Client: The target is a DUF892 family protein, possibly one domain of it: MEIHRRIFEEIRGVGNLSATDSMVTLQERMVNLIGQLTMPVSEVALVLQHHIQGLLGSLNEYASKTGAAISERVSQPWPIEQTAEINQSPVVFDVEKVLKIVDQDRMDILSTLIRVTLVEMEMDLIEAILALRAWEQLVRQQLAEAKGPGQLFSPLELPDAW

The starting nanobody is: QVQLQESGGGLVQPGGSLRLSCAASGGTSNDLLASWVRQAPGEGREWVSSIIPEGDYPFYADSVKGRFTIARDNVKNTLYLLMDSLKSDDTAVYYCAKYDEGPGGEVIDHWGQGTQVTVSS

Here is the predicted structure of the unmutated complex.
Amino acid sequence: MEIHRRIFEEIRGVGNLSATDSMVTLQERMVNLIGQLTMPVSEVALVLQHHIQGLLGSLNEYASKTGAAISERVSQPWPIEQTAEINQSPVVFDVEKVLKIVDQDRMDILSTLIRVTLVEMEMDLIEAILALRAWEQLVRQQLAEAKGPGQLFSPLELPDAW
Amino acid sequence: QVQLQESGGGLVQPGGSLRLSCAASGGTSNDLLASWVRQAPGEGREWVSSIIPEGDYPFYADSVKGRFTIARDNVKNTLYLLMDSLKSDDTAVYYCAKYDEGPGGEVIDHWGQGTQVTVSS
């Protein structure tokens, strides 16, 4: 948990206390639930995509009304590491086939956790998007490293102290 | 519409146990999440525990892990917090909160009035 706090402080800037606690809470809940459900990487990816797109849509509407600019750190997926595994045999997957295989019930449970935690912790749109971008980067890395379609349904691997 | 009432608080010695209840009335709700939150005098609200009713997935703050248990009874429409190994730092007013899905997919929160827990020797 301390490593996740430091990651979120780097995202928000040094000395942000209250927003960091909200992001760490979301992180801890997601780690626990994804682990309990042994969620496949593909299911987590789909849930993240849904929520990031929705939150970014709301943020873009706000920015349009106020003339505010949105940084690339918020608006774009974060870069993933180029490894020899990615360059050897990239998996090409059919989203429609993936959607037929996924367990919608556990995706709904994770989606509910995200929705309610954002409200319960009073996270603003930028905080929420940044928290989910960290997860998106992890998931995109593992999807890019998948060597066959079956690995799309392997449990998401969490780094130490994630 | 939905009304929440906490009960089961009281005075207890350190190391003791209490069971808090939160009875829901005044309508049907589709809780997305049910939570316990506490507030000590002169402090802000502190999240204690939550449960996702779909699948009964519980979550705990670090300060209460291994000592507190959250549970639900769907038939009685009641949320519980079982508190063991109580410490003086657990002294607070304990609130239950329920987070429902509104008509447009928004999240609507409901709160009880709280029950006092005092841990003192």
């Amino acid at each position: 948990m301390e490593i996740h706090r430091r990651i979120f402080e780097e995202i928000r800037g040094v000395g942000n206390l209250s927003a960091t606690d909200s992001m760490v809470t979301l992180q801890e809940r997601m780690v626990n639930l994804i682990g309990q459900l042994t969620m496949p990487v593909s299911e987590v990816a789909l849930v993240l995509q849904h929520h990031i797109q929705g939150l970014l849509g709301s943020l873009n509407e706000y920015a349009s009304k106020t003339g505010a600019a949105i940084s690339e750190r918020v608006s774009q997926p974060w870069p993933i590491e180029q490894t020899a595994e990615i360059n050897q045999s990239p998996v090409v997957f059919d989203v429609e086939k993936v959607l037929k295989i996924v367990d919608q019930d556990r995706m709904d449970i994770l989606s509910t956790l995200i929705r309610v935690t954002l409200v319960e912790m009073e996270m603003d749109l930028i905080e929420a998007i940044l928290a989910l971008r960290a997860w998106e980067q992890l998931v995109r890395q593992q999807l890019a490293e998948a060597k066959g379609p079956g690995q799309l349904f392997s449990p998401l691997e969490l780094p130490d102290a994630w | 519409q939905v009304q929440l009432q906490e009960s089961g608080g009281g005075l207890v010695q350190p190391g003791g146990s209490l069971r808090l209840s939160c009875a829901a009335s005044g309508g049907t709700s589709n809780d997305l999440l049910a939570s316990w939150v506490r507030q000590a005098p002169g402090e802000g609200r502190e999240w204690v525990s939550s449960i996702i009713p779909e699948g009964d997935y519980p979550f705990y703050a670090d300060s209460v892990k291994g000592r507190f248990t959250i549970a639900r009874d769907n038939v009685k429409n009641t949320l519980y917090l079982l508190m063991d190994s109580l410490k003086s730092d657990d002294t607070a007013v304990y609130y239950c909160a329920k987070y429902d899905e509104g008509p447009g997919g928004e999240v609507i929160d409901h709160w009880g009035q709280g029950t006092q827990v005092t841990v003192s020797s």

Where do they meet?

Consultant: On a helical surface, where the binder covers the target's hydrophobic Leu33, Leu37, Ile109, Leu113, Val116 and Val119, along with charged neighbours such as Arg115 and Glu120. All structures and outcomes here are computed, not measured. Numbering is sequential along each chain rather than by an antibody scheme.

Client: The binder's own Leu33, in CDR1, rests on target Val116. Is L33H deleterious to binding?

Consultant: Yes, it is predicted to be, so leucine stays. The candidate has no reliable pose, but polar histidine may suit this hydrophobic spot poorly.

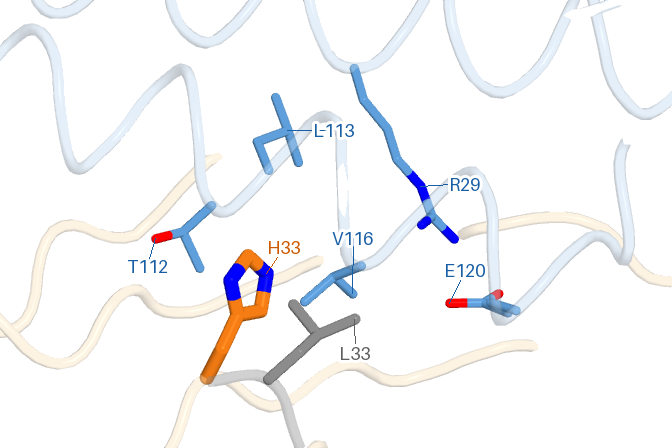
L33H, with the old side chain gray, the new one orange, and target Arg29, Thr112, Leu113, Val116 and Glu120 blue. Throughout, dashed lines are the polar contacts of just the one model drawn; some don't hold up in repeat predictions, and the text doesn't count them.

Client: Gly55 in CDR2 has no stable contact. If G55Y were the only difference, would binding remain the same?

Consultant: No, predicted binding increases greatly, making this the best design so far. The pose shifts, and tyrosine lies against target Asp105, Asp108 and Ile109, hydrogen bonding to Asp108. It probably engages surface that glycine cannot reach.

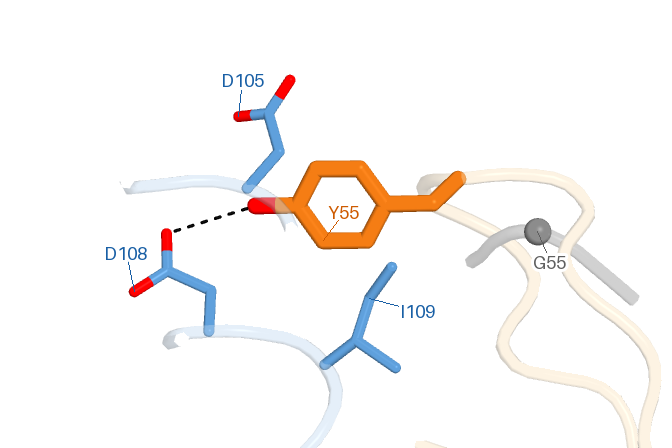
G55Y beside target Asp105, Asp108 and Ile109.

Client: Glu101 in CDR3 forms a salt bridge with target Arg115. Give me a call on E101L: keep, cut, or indifferent?

Consultant: Cut; modelled binding worsens. Leucine only grazes Arg115, and the lost charge pairing is the likely cost.

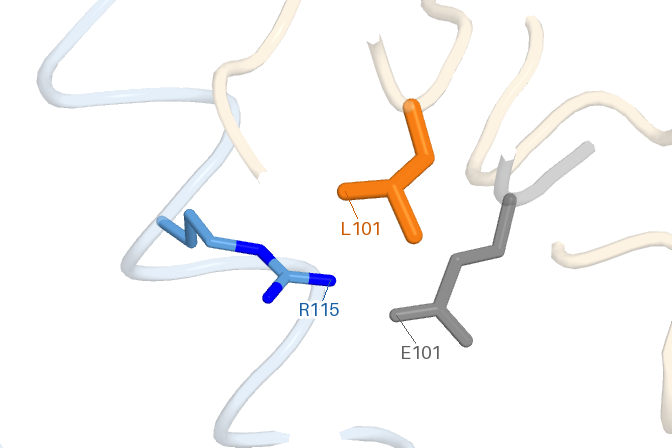
E101L beside target Arg115.

Client: Binder Leu32 and Tyr99 touch target Val116, Tyr99 also hydrogen bonds to target Glu120, and Glu101 has its salt bridge. Rate L32Y, Y99L and E101W together: helps, hurts, or neutral?

Consultant: Hurts badly, by prediction, and no dependable pose emerges. Losing both polar interactions may matter, but no single substitution can be blamed for the whole drop.

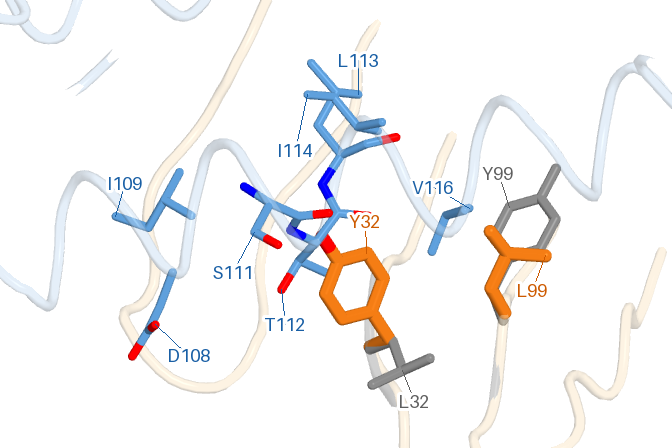
Y99L and L32Y laid onto the earlier pose, near target Thr112, Leu113 and Val116.

Client: Binder Phe59 contacts target Leu33 and Leu113, while Tyr55 and Tyr99 bond to target Asp108 and Glu120. Do Y55F, F59V and Y99K together compromise recognition?

Consultant: Yes, predicted recognition suffers severely. The pose is uncertain, so I can only suggest that removing those hydroxyls and shrinking a hydrophobic side chain is collectively too costly.

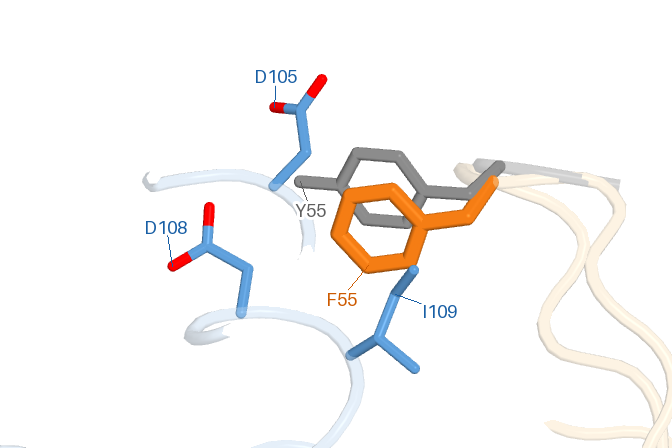
Y55F laid onto the earlier pose, near target Asp105, Asp108 and Ile109.

Client: Binder Tyr57 touches target Leu33, Leu37 and Ile109 and hydrogen bonds to Gln36. Binder Leu32 and Tyr55 sit as before. Do L32N, Y55S and Y57F make a better or a worse binder?

Consultant: A far worse one is predicted, with no trustworthy pose. Reduced packing and the missing Tyr57 hydroxyl could both contribute.

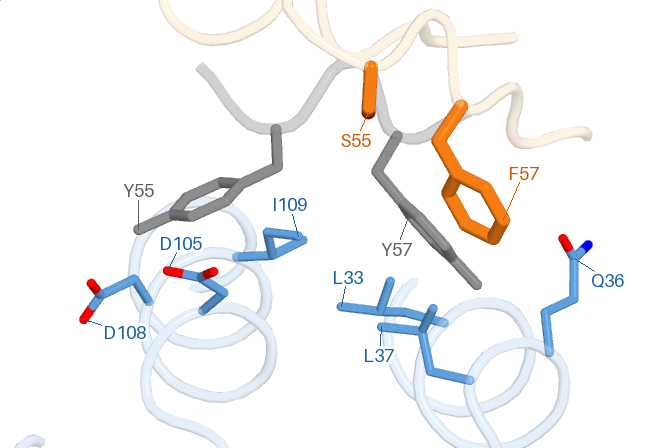
Y57F and Y55S near target Leu33, Gln36, Leu37, Asp105, Asp108 and Ile109.

Client: Is Y55K deleterious, given that the tyrosine meets target Asp105, Asp108 and Ile109?

Consultant: Yes, computed binding falls. Lysine still touches Ile109 and forms a salt bridge with Asp105, but loses Asp108. The charge pair apparently cannot replace the ring and its hydrogen bond.

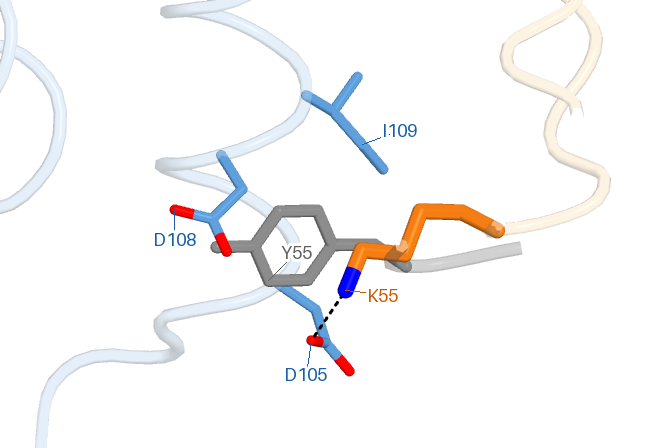
Y55K beside target Asp105, Asp108 and Ile109.

Client: Binder Tyr57 sits among target Leu33, Gln36, Leu37 and Ile109. With Y57W alone, would binding stay the same?

Consultant: No, it is expected to drop sharply. Tryptophan touches only Gln36 and Leu37, without the hydrogen bond. Binder Tyr55 also loses target Asp108, and binder Leu33 loses target Leu113, suggesting that the larger ring unseats its neighbours.

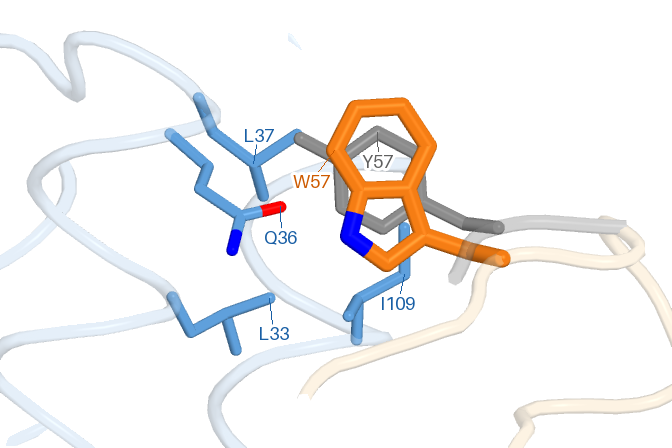
Y57W among target Leu33, Gln36, Leu37 and Ile109.

Client: Binder Phe59 lies against target Leu33 and Leu113. What is your call on F59Y?

Consultant: Cut; predicted binding is much worse. No convincing pose is found, though the added hydroxyl may be hard to accommodate against those leucines.

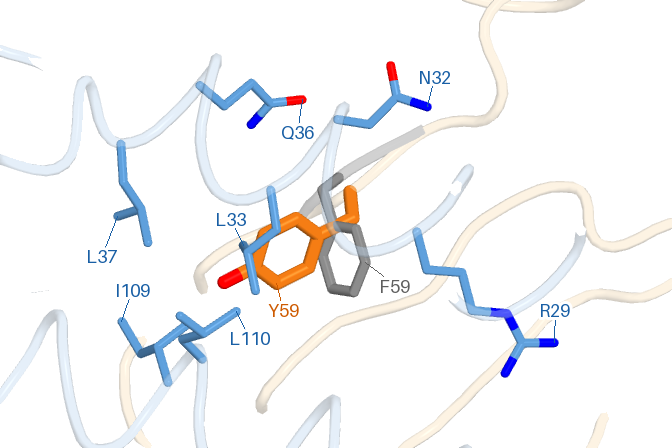
F59Y laid onto the earlier pose, near target Arg29, Asn32, Leu33 and Gln36.

Client: In the best design so far, binder Leu33 touches target Leu113 and Val116. How do you rate L33A?

Consultant: It helps predicted binding and is carried forward. Alanine keeps only Val116, but binder Ile52 now reaches target Thr112, and binder Val107 reaches Val116. A smaller side chain may let the surrounding loops settle closer.

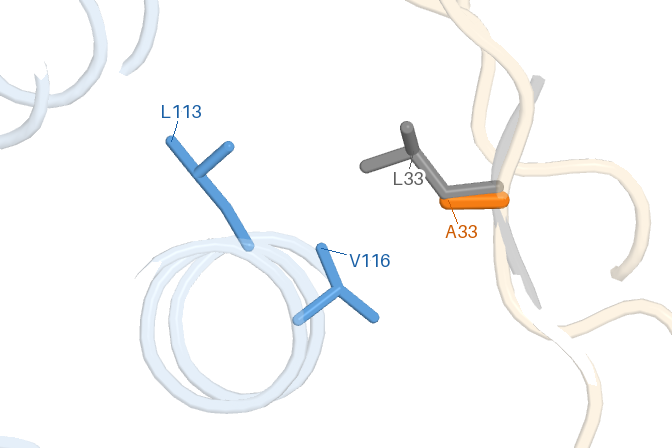
L33A beside target Leu113 and Val116.

Client: With Ala33 in the binder, Tyr55 still meets target Asp105, Asp108 and Ile109. Does Y55K compromise recognition here?

Consultant: Yes, modelled recognition weakens. Lysine again gains a salt bridge to Asp105 and gives up Asp108, seemingly a poor trade in either background.

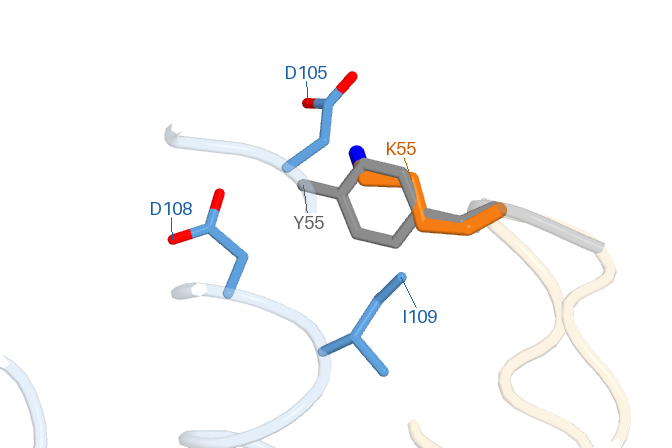
Y55K with target Asp105, Asp108 and Ile109.

Client: Leu32 in CDR1 touches target Val116. Could you assess whether L32F makes a better or a worse binder?

Consultant: A far worse binder, by prediction. Phenylalanine reaches target Thr112, Arg115 and Val116, and binder Ser35 and Arg45 gain polar contacts around target Glu120 and Glu122. However, binder Ala33, Trp47 and Tyr57 lose their packing against target Val116, Glu28 and Gln36, respectively. The bulk perhaps tilts the binder away from more valuable contacts.

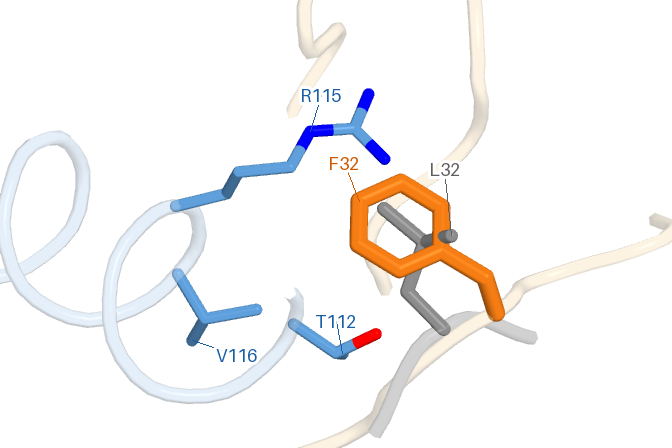
L32F beside target Thr112, Arg115 and Val116.

Client: Glu54 in CDR2 has no lasting contact with the target. Is E54R deleterious?

Consultant: Yes, predicted binding declines. Arginine merely brushes target Asp108, and the contacts do not explain the loss.

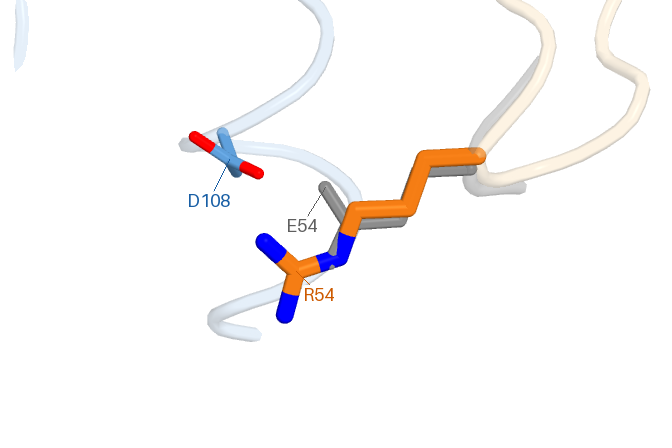
E54R near target Asp108.

Client: Binder Asn30, Pro53 and Glu54 all lack stable contacts. Would binding remain the same with N30D, P53A and E54R together?

Consultant: No, it is predicted to increase, and this becomes the best design so far. Asp30 and Ala53 have no consistent contacts either, and Arg54 only skims target Asp108. Elsewhere, binder Ile52 gains target Leu113, and binder Phe59 gains target Arg29 and Asn32. The effect may be indirect, through loop shape. Since E54R alone is unfavorable, at least one of its companions matters, but neither is isolated.

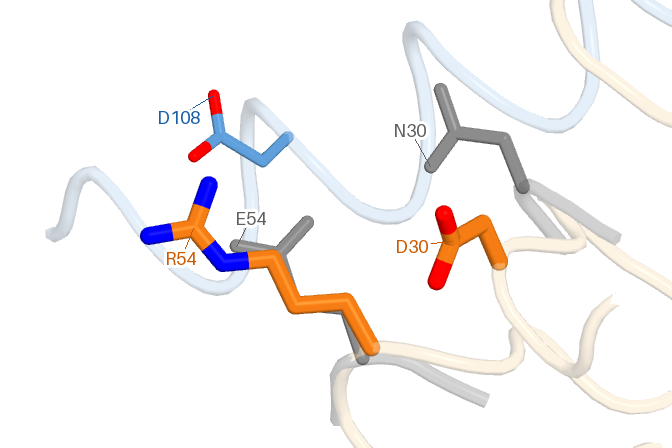
E54R and N30D with target Asp108, the old binder laid onto the new pose.

Client: Binder Tyr55 retains its contacts with target Asp105, Asp108 and Ile109. Y55L: keep, cut, or indifferent?

Consultant: Indifferent; predicted binding is about flat, so tyrosine stays. Leucine touches only Asp105, but binder Arg54 now forms a salt bridge with that residue and lies against Asp108 and Ile109, which probably compensates.

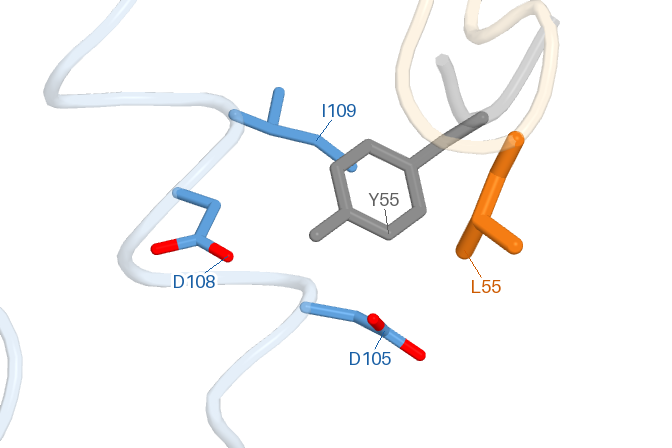
Y55L beside target Asp105, Asp108 and Ile109.

Client: Which candidate is best overall?

Consultant: The one carrying N30D, L33A, P53A, E54R and G55Y. It has a confidently modelled interface and is predicted to bind far better than the start: QVQLQESGGGLVQPGGSLRLSCAASGGTSDDLAASWVRQAPGEGREWVSSIIARYDYPFYADSVKGRFTIARDNVKNTLYLLMDSLKSDDTAVYYCAKYDEGPGGEVIDHWGQGTQVTVSS

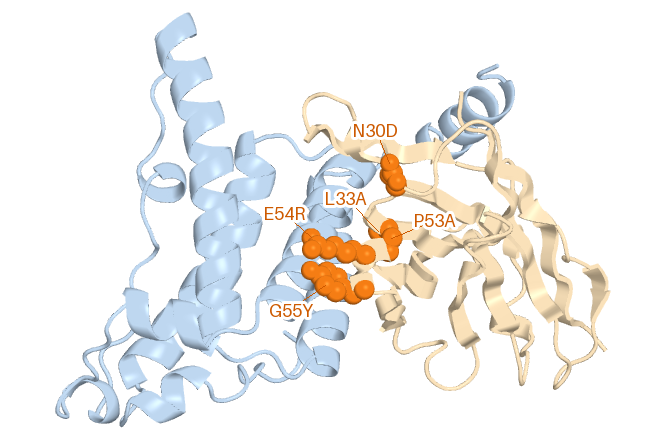
The final complex, with the target pale blue, the binder pale orange, and side chains that differ from the start as orange spheres.

Client: What does this target want from a binder?

Consultant: The predictions favor well-fitted aromatics in CDR2: Tyr55 bonding to target Asp108, Tyr57 bonding to target Gln36 amid hydrophobic residues, and Phe59 against target Leu33 and Leu113. Leucine can serve at 55 in the design that has Arg54 beside it.

In CDR1, they favor modest nonpolar side chains, Leu32 and Ala33, over target Val116. In CDR3, they favor acidic Glu101 opposite target Arg115. Binder Tyr99 bonds to target Glu120 and looks worth keeping, though it is only ever changed in combination.

They argue against larger rings at binder positions 32 and 57, a hydroxyl on Phe59, histidine at 33, lysine at 55 and leucine at 101. A new contact is worth weighing against those it displaces.